# Mutations in a minibinder against a bacterial nucleic acid-binding protein

The target is a bacterial nucleic acid-binding protein.

Target sequence: MRIDAAVINASPLITLFRSGQGGLLPGLFKQIVVPEAVWQEVVVQGQEDRAARDLSEQFWPVRVDVVSSPRVAAWDLGAGETAVLSHALANPPLRAVIDDMDARRCAQTLGIPMLGTGGLLVLAKRRGLLISVGEGIEKLRASGLWLSDDIVRILKTQAGE

Starting binder sequence: MLTEEEIADYVEAFRRRYDGSDDEEDKQEAKEAVRAFLRRHIASGNEAAEQLLFALSVFLTDD

Structure prediction before any mutation:
């Protein structure tokens, strides 16, 4: 099944826009859901950040108010992560775009399909939207995404690099 | 407990097997071997194995 729809958390949005790679999102997904809790975190609370300005100018975000699922809320995640995972749980086949390890553990336990920001770049290259995953990762790391050298190596290998 | 580097090296060896095969059964076997290896180390509390399982999401899916 092709990945065509996503619900995305704050951290992937911030690092993609800070790195100048926010345009990959509408290239990859026909539907991109941004929960209101995530919008508040990126756009309202981060108003001086490039990511806030750039995201607020986009036409493609589908903003939703998300009712927290008790199953997700039990994990004591952040408000954005809780909204992302609650929405994905209720709306298959939406894929949760998340980087936080506790959020990923929750997604795995509840059977919510997920994708990290690094994996998003690998998918973008497979679909012809990105020439170099290695270069894209360096831009993400320069913008604050923490990835170990071994994780970077694995992502590049997945991309044929 | 294996290091992140040791786990990555093991996973990469299976990826080379996958990349070199035209047989869909071999490709599926390699994916399952990687999943089983990582899950075994995750069960033992190895956080590096968990990080690598999540990093391999595109390789381990049918996209």
């Amino acid at each position: 099944m092709r990945i065509d729809a996503a619900v995305i958390n704050a951290s992937p949005l911030i690092t993609l826009f800070r790195s100048g790679q926010g345009g990959l999102l509408p290239g990859l997904f026909k539907q991109i859901v941004v929960p209101e809790a995530v919008w508040q975190e990126v756009v309202v609370q981060g108003q001086e950040d490039r990511a806030a300005r750039d995201l607020s100018e986009q036409f493609w975000p589908v903003r939703v108010d998300v009712v927290s699922s008790p199953r997700v809320a039990a994990w004591d995640l952040g408000a954005g992560e809780t909204a992302v995972l609650s929405h994905a749980l209720a709306n298959p086949p939406l894929r949760a775009v998340i980087d936080d390890m506790d959020a990923r553990r929750c997604a795995q336990t509840l059977g919510i399909p997920m994708l990290g920001t690094g994996g998003l770049l690998v998918l973008a290259k497979r679909r012809g939207l990105l020439i170099s995953v290695g270069e894209g990762i360096e831009k993400l790391r320069a913008s604050g995404l923490w990835l170990s050298d071994d994780i970077v190596r694995i992502l590049k290998t997945q991309a044929g690099e | 407990m294996l290091t992140e580097e040791e786990i990555a090296d093991y996973v990469e060896a299976f990826r080379r097997r996958y990349d070199g095969s035209d047989d869909e059964e071999d490709k599926q076997e390699a994916k399952e071997a990687v999943r089983a290896f990582l899950r075994r180390h995750i069960a033992s509390g190895n956080e590096a194995a968990e990080q690598l399982l999540f990093a391999l999401s595109v390789f381990l899916t049918d996209d």

All structures and effects on binding are computed, not measured, and reflect how a structure prediction model judges the interface.

## Glu5Lys + Leu53Phe

Glu5Lys + Leu53Phe improves predicted binding over the starting design. Before and after, binder position 5 in helix 1 only grazes target Asp150 and Arg153, as position 53 in helix 3 does target Gln108. Binder Val11 gains contact with target Ile154, but neither mutation can be credited individually. This mutant becomes the baseline.

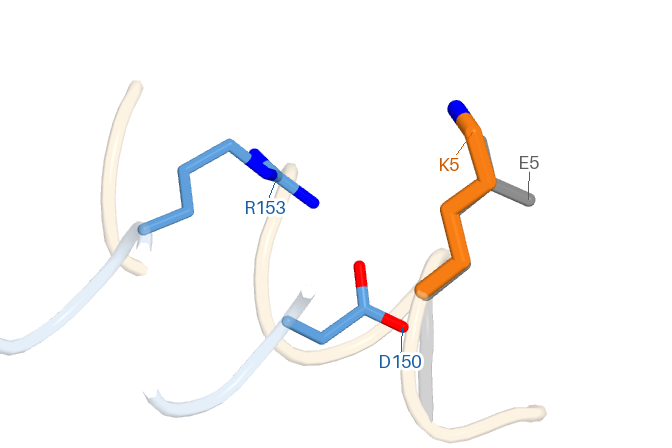
Glu5Lys near target Asp150 and Arg153, with the old side chain gray, the new one orange and target residues blue. These views use one predicted model apiece and draw its polar contacts as dashes; a bond that most other predictions lack is treated as absent in the text.

## Gln51Asn

Gln51Asn leaves predicted binding essentially unchanged. The shorter amide in helix 3 still rests against target Met101, so the extra length of glutamine appears dispensable. The baseline stays.

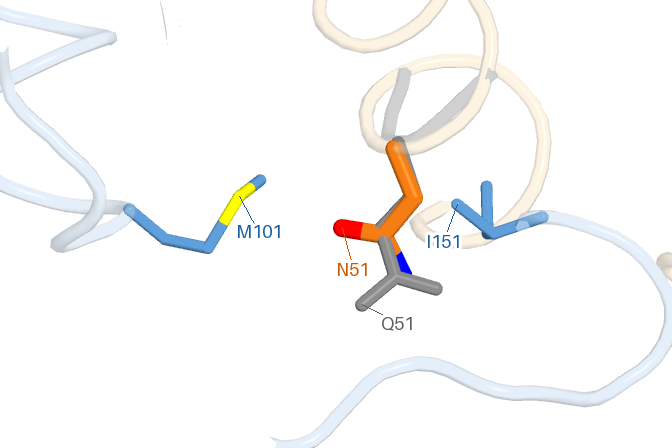
Gln51Asn beside target Met101 and Ile151.

## Lys5Glu + Phe54Leu

The predicted effect of Lys5Glu + Phe54Leu is strongly negative, and the binder can no longer be placed reliably. In the baseline, binder Phe54 lies against target Met101, Arg104, Arg105, Gln108 and Met114. Since Lys5Glu merely restores a peripheral starting residue, loss of the broad aromatic ring is the likelier cause. Neither mutation is kept.

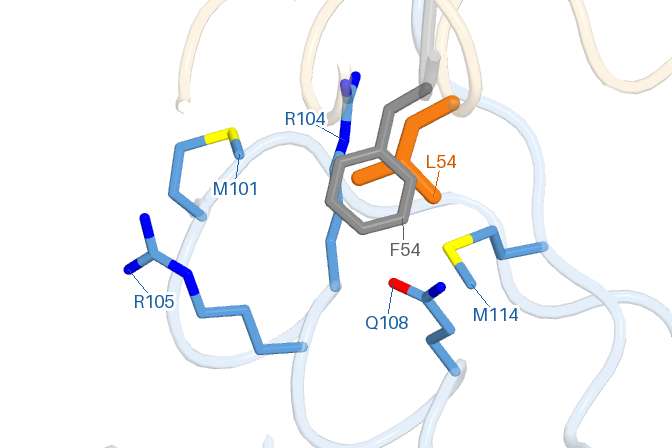
Phe54Leu with target Met101, Arg104, Arg105, Gln108 and Met114.

## Leu56Ala

With Leu56Ala, predicted binding is about the same. Binder Leu56 in helix 3 sits against target Ile154 and Gln158, which alanine scarcely reaches. That contact seems to contribute little, and the baseline retains leucine.

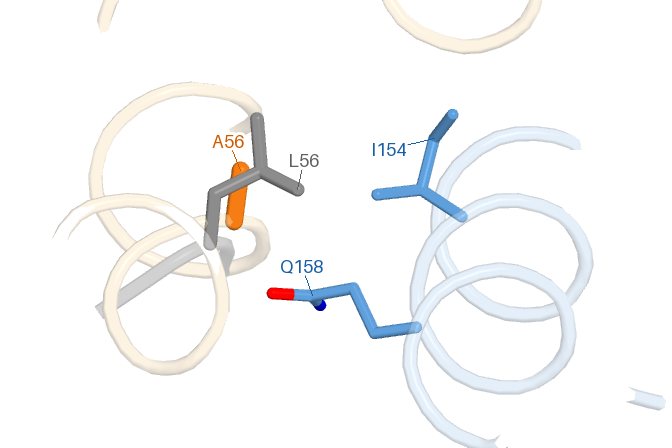
Leu56Ala near target Ile154 and Gln158.

## Glu12Gln + Asp62Glu

Glu12Gln + Asp62Glu has a neutral predicted effect. Binder position 12 in helix 1 gives up its salt bridge to target Arg153, keeps its hydrogen bond to Thr157 and meets Ile154. In the binder's tail, Glu62 hydrogen-bonds to the target Ile3 backbone and takes over the salt bridge to Arg127 from binder Asp63. These exchanges may balance out; the baseline stands.

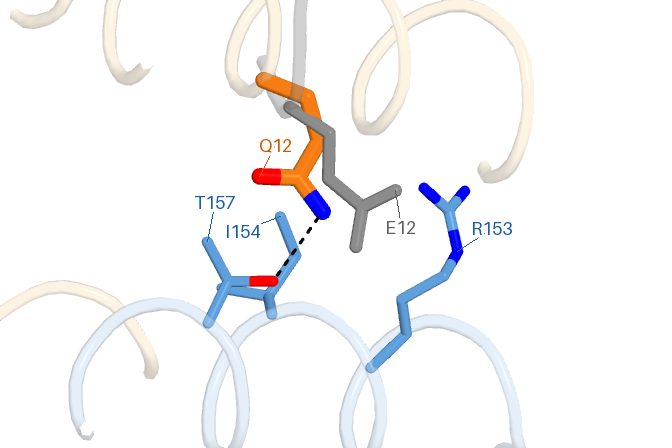
Glu12Gln with target Arg153, Ile154 and Thr157.

## Glu50Arg + Gln51Met

Predicted binding is sharply reduced by Glu50Arg + Gln51Met, and no dependable binding mode emerges. Both binder positions contact target Met101 in the baseline, and Glu50 forms a salt bridge with target Arg105. Arginine would bring like charges together there, although methionine may share the blame. The mutant is dropped.

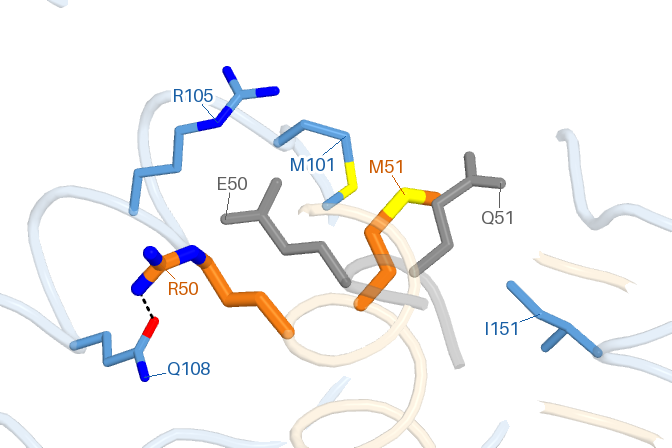
Glu50Arg + Gln51Met with target Met101, Arg105, Gln108 and Ile151.

## Glu4Asn + Glu12Gln

Glu4Asn + Glu12Gln reduces predicted binding and leaves the binder's placement uncertain. Baseline Glu4 in helix 1 hydrogen-bonds to target Ser148 and lies against Asp150 despite their like charges. Glu12Gln was tolerated in an earlier pair, so suspicion falls on the shorter, neutral Asn4. The baseline is retained.

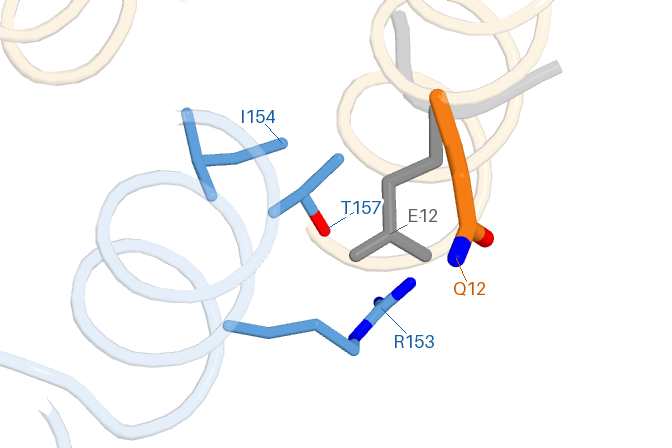
Glu12Gln beside target Arg153, Ile154 and Thr157.

## Gln51Asn + Ser57Gln

For Gln51Asn + Ser57Gln, the predicted effect is positive. Binder Asn51 maintains contact with target Met101, Gln57 in helix 3 only brushes target Met114, and binder Glu12 gains contact with target Ile154. Gln51Asn alone was neutral, which points to Ser57Gln or the combination, though the contacts offer no clear mechanism. Both mutations enter the baseline.

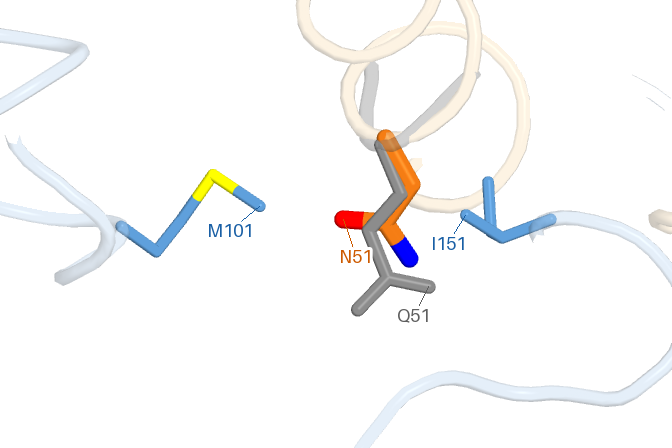
Gln51Asn near target Met101 and Ile151.

## Glu4Asn + Asn51Phe

Glu4Asn + Asn51Phe greatly reduces predicted binding, with no trustworthy arrangement of the complex. It again replaces the binder's hydrogen-bond partner for target Ser148, and also puts a bulky ring where a small amide met target Met101. Either could be responsible, and both are discarded.

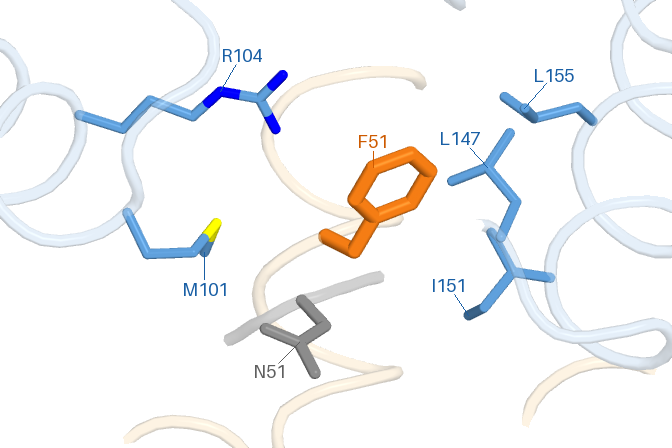
Asn51Phe among target Met101, Arg104, Leu147, Ile151 and Leu155.

## Arg15Ile

Arg15Ile improves predicted binding by a large margin. Both side chains in helix 1 contact target Thr157, but isoleucine is compact, uncharged and plausibly better suited to the threonine methyl group. Elsewhere, binder Phe54 gains contact with target Arg105, binder Val58 reaches target Leu123, and binder Thr61 hydrogen-bonds to target Arg95. Binder Glu12 loses its Ile154 contact and Thr157 hydrogen bond. The shifts suggest that the whole binder seats better, and this mutant becomes the baseline.

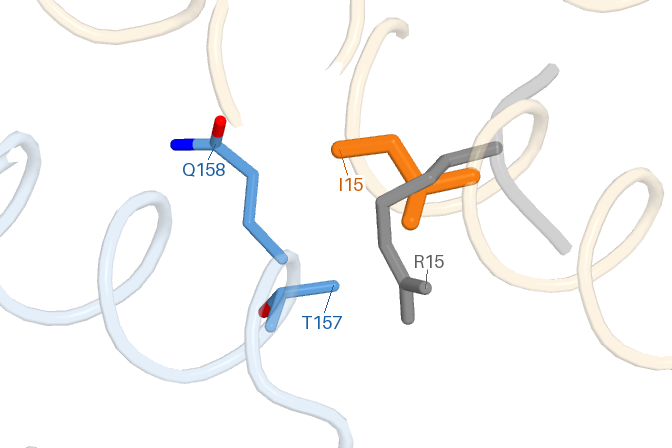
Arg15Ile beside target Thr157 and Gln158.

## Phe54Gln + Val58His

The predicted effect of Phe54Gln + Val58His is severely negative. Binder Gln54 hydrogen-bonds to target Arg104 and Gln108 but loses Arg105 and Met114. Binder His58 touches target Leu115 and Leu123, giving up valine's contacts with Gly119, Val122 and Arg126. The backbone hydrogen bonds from binder Ala55 and Phe59 to target Gln158 also disappear. New polar bonds apparently cannot replace the hydrophobic fit of helix 3, and the baseline stays.

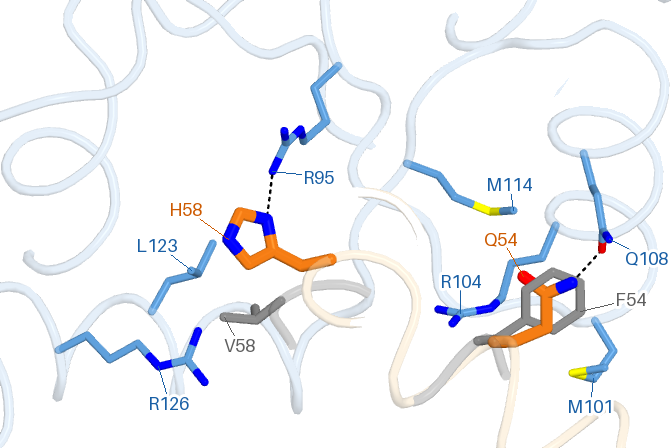
Phe54Gln + Val58His with target Arg95, Met101, Arg104, Gln108, Met114, Leu123 and Arg126.

## Glu12Gln

On its own, Glu12Gln makes no appreciable difference to predicted binding. Hydrogen bonds to target Arg153 and Thr157 replace the salt bridge to Arg153, while a few contacts near the binder's C-terminus lapse. Charge seems optional at this position, and the baseline keeps glutamate.

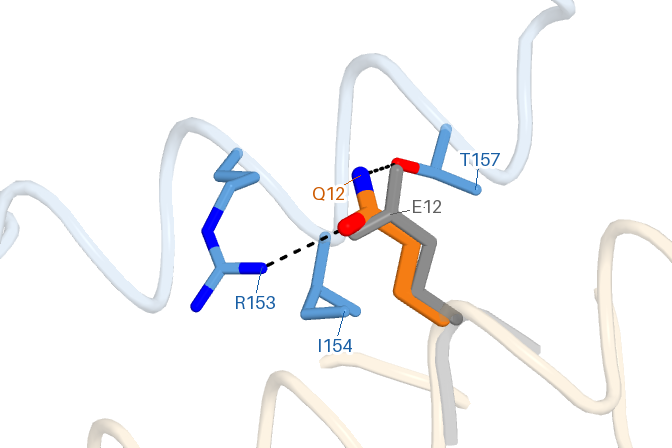
Glu12Gln next to target Arg153, Ile154 and Thr157.

## Glu50Gln + Ala55His

Predicted binding holds steady with Glu50Gln + Ala55His. Binder Gln50 loses the salt bridge to target Arg105, while His55 preserves alanine's contact with target Ile151 and backbone bond to Gln158. Binder Phe54 trades target Met101, Arg105 and Gln108 for Leu115, and binder Asn51 hydrogen-bonds to target Arg104. The salt bridge thus looks expendable, at least in this pair. Neither mutation is adopted.

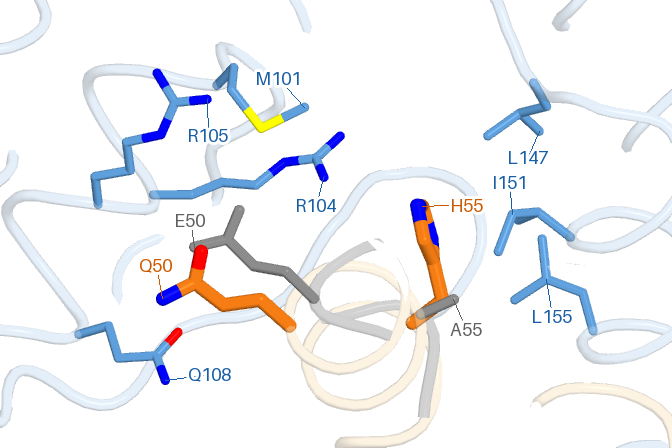
Glu50Gln + Ala55His with target Met101, Arg104, Arg105, Gln108 and Ile151.

## Lys5Asn + Ala8Tyr

Lys5Asn + Ala8Tyr has a negative predicted effect. Binder Asn5 makes no persistent contact, and Tyr8 adds target Asp150 to alanine's contact with Ile154. However, binder Glu4 loses target Ser148 and Asp150, and binder Val11 loses Ile154. The large ring may push helix 1 away, although its effect is not isolated. The mutant is set aside.

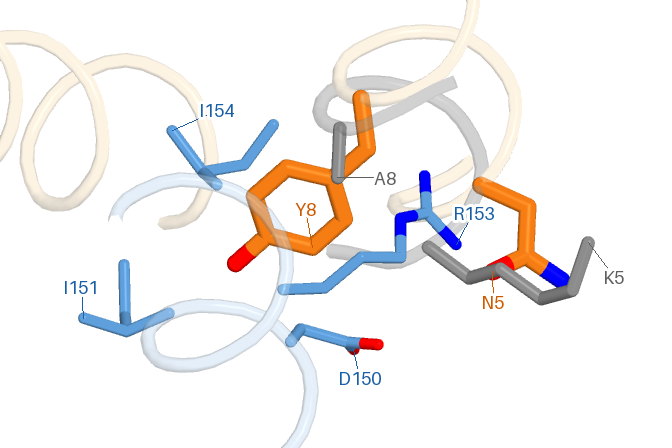
Lys5Asn + Ala8Tyr near target Asp150, Ile151, Arg153 and Ile154.

## Tyr18His

Tyr18His leaves predicted binding about level. Neither side chain at this helix 1 position consistently touches the target. Some distant contacts drop out, including binder Asp62's salt bridge to target Arg127, without evident cost. The baseline is unaltered.

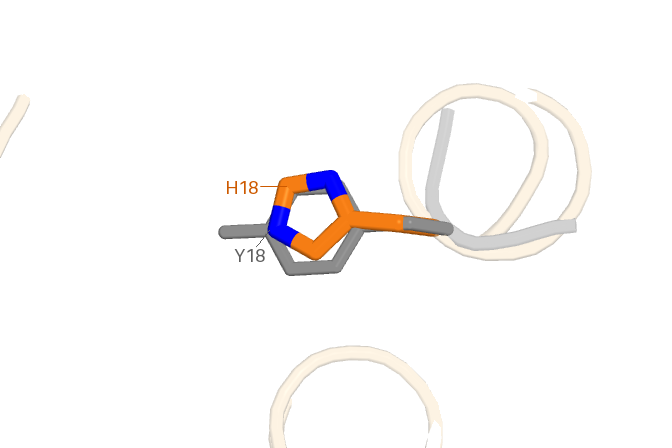
Tyr18His, with no target residue close enough to be drawn.

## Asp62Glu

The predicted effect of Asp62Glu is negligible. The longer acid in the binder's tail retains the salt bridge to target Arg127 and contact with Ile3, exchanging a hydrogen bond to the Ile3 backbone for contact with Arg2. Either acid appears to serve, and aspartate stays.

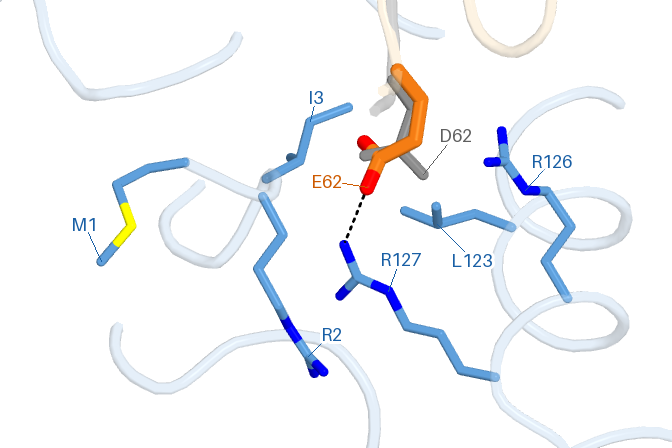
Asp62Glu with target Met1, Arg2, Ile3, Leu123, Arg126 and Arg127.

## Thr61Asn + Asp62Glu

With Thr61Asn + Asp62Glu, predicted binding is again much the same. Binder Asn61, at the end of helix 3, loses threonine's hydrogen bond to target Arg95. Binder Glu62 leaves target Ile3 and Arg127 for a salt bridge to Arg95 and a backbone hydrogen bond with Arg126. The tail seems able to choose among nearby arginines. The baseline holds.

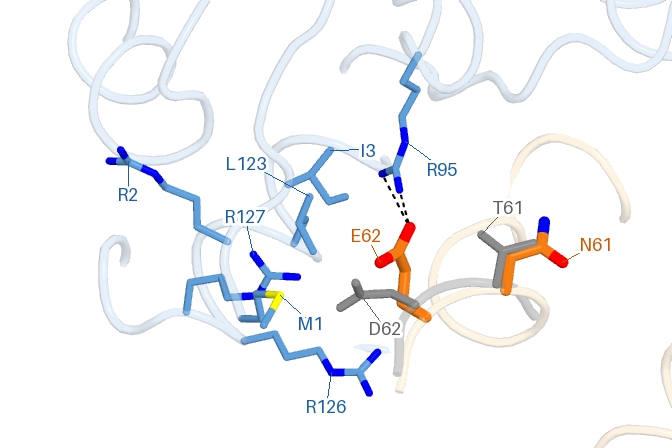
Thr61Asn + Asp62Glu near target Ile3, Arg95, Arg126 and Arg127.

## Glu4Lys + Glu47Asp

Glu4Lys + Glu47Asp reduces predicted binding. Although lysine could complement target Asp150, binder Lys4 hardly reaches it and loses the hydrogen bond to Ser148. Binder position 47 in helix 3 stays marginal to target Arg105 with either acid, making position 4 the likelier cause. Neither change is carried forward.

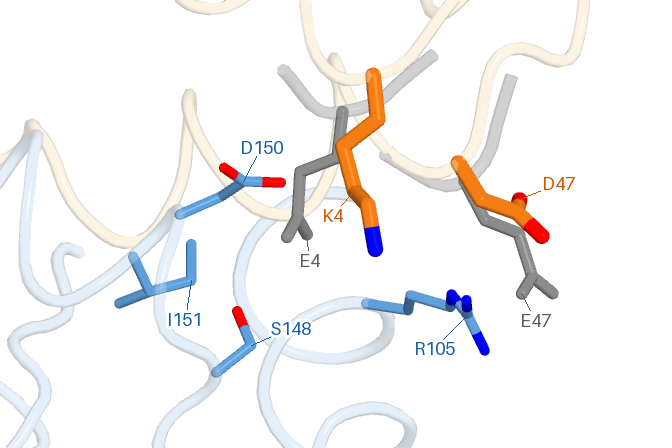
Glu4Lys + Glu47Asp with target Arg105, Ser148, Asp150 and Ile151.

## Glu4Arg + Glu12Leu

Predicted binding is heavily reduced by Glu4Arg + Glu12Leu. Binder Arg4 forms a salt bridge with target Asp150 but lacks the Ser148 hydrogen bond. Binder Leu12 lies against target Arg153, Ile154 and Thr157 without polar bonds, and binder Ala8 loses Ile154. The new salt bridge apparently fails to offset these losses, which cannot be apportioned between the mutations. The baseline remains.

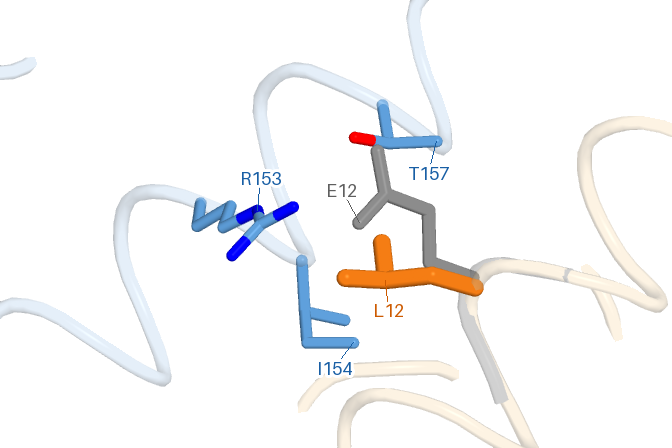
Glu12Leu beside target Arg153, Ile154 and Thr157.

## What the target wants from a binder

The best design carries Glu5Lys + Arg15Ile + Gln51Asn + Leu53Phe + Ser57Gln. Its interface is confidently modelled, and its predicted binding is greatly improved over the start.

Final binder sequence: MLTEKEIADYVEAFIRRYDGSDDEEDKQEAKEAVRAFLRRHIASGNEAAENLFFALQVFLTDD

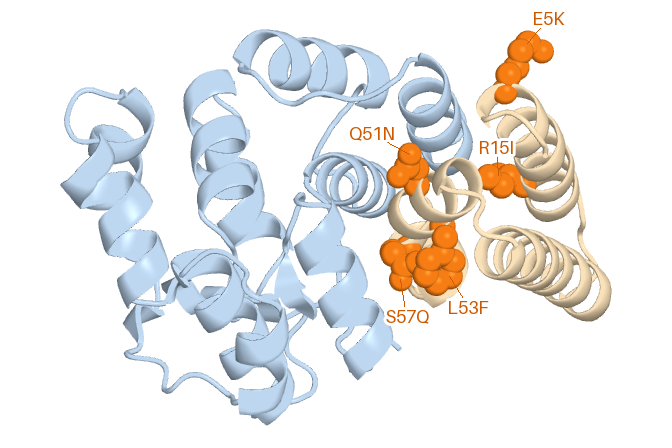
The final complex, with the target pale blue, the binder pale orange and side chains that differ from the start as orange spheres.

In binder helix 3, the predictions favor aromatic Phe54 against the target surface from Met101 to Met114, and small, hydrophobic Val58 against target Gly119, Val122 and Leu123. Backbone hydrogen bonds to target Gln158 accompany this fit. Binder position 51 accepts either amide, and the retained Phe53 and Gln57 come to rest against target Gln108 and Met114.

In helix 1, the clearest predicted preference is isoleucine over arginine at position 15, facing target Thr157. The predictions also favor Glu4 bonded to target Ser148, a small residue at position 8 against target Ile154, and glutamate or glutamine at position 12 near target Arg153. Binder positions 18, 56, 61 and 62 tolerate the substitutions tried.

On the evidence of paired mutations, the predictions argue against replacing binder Glu4 or Phe54, putting histidine at 58 or leucine at 12, adding bulk at 8 or 51, and placing a positive charge at 50 opposite target Arg105.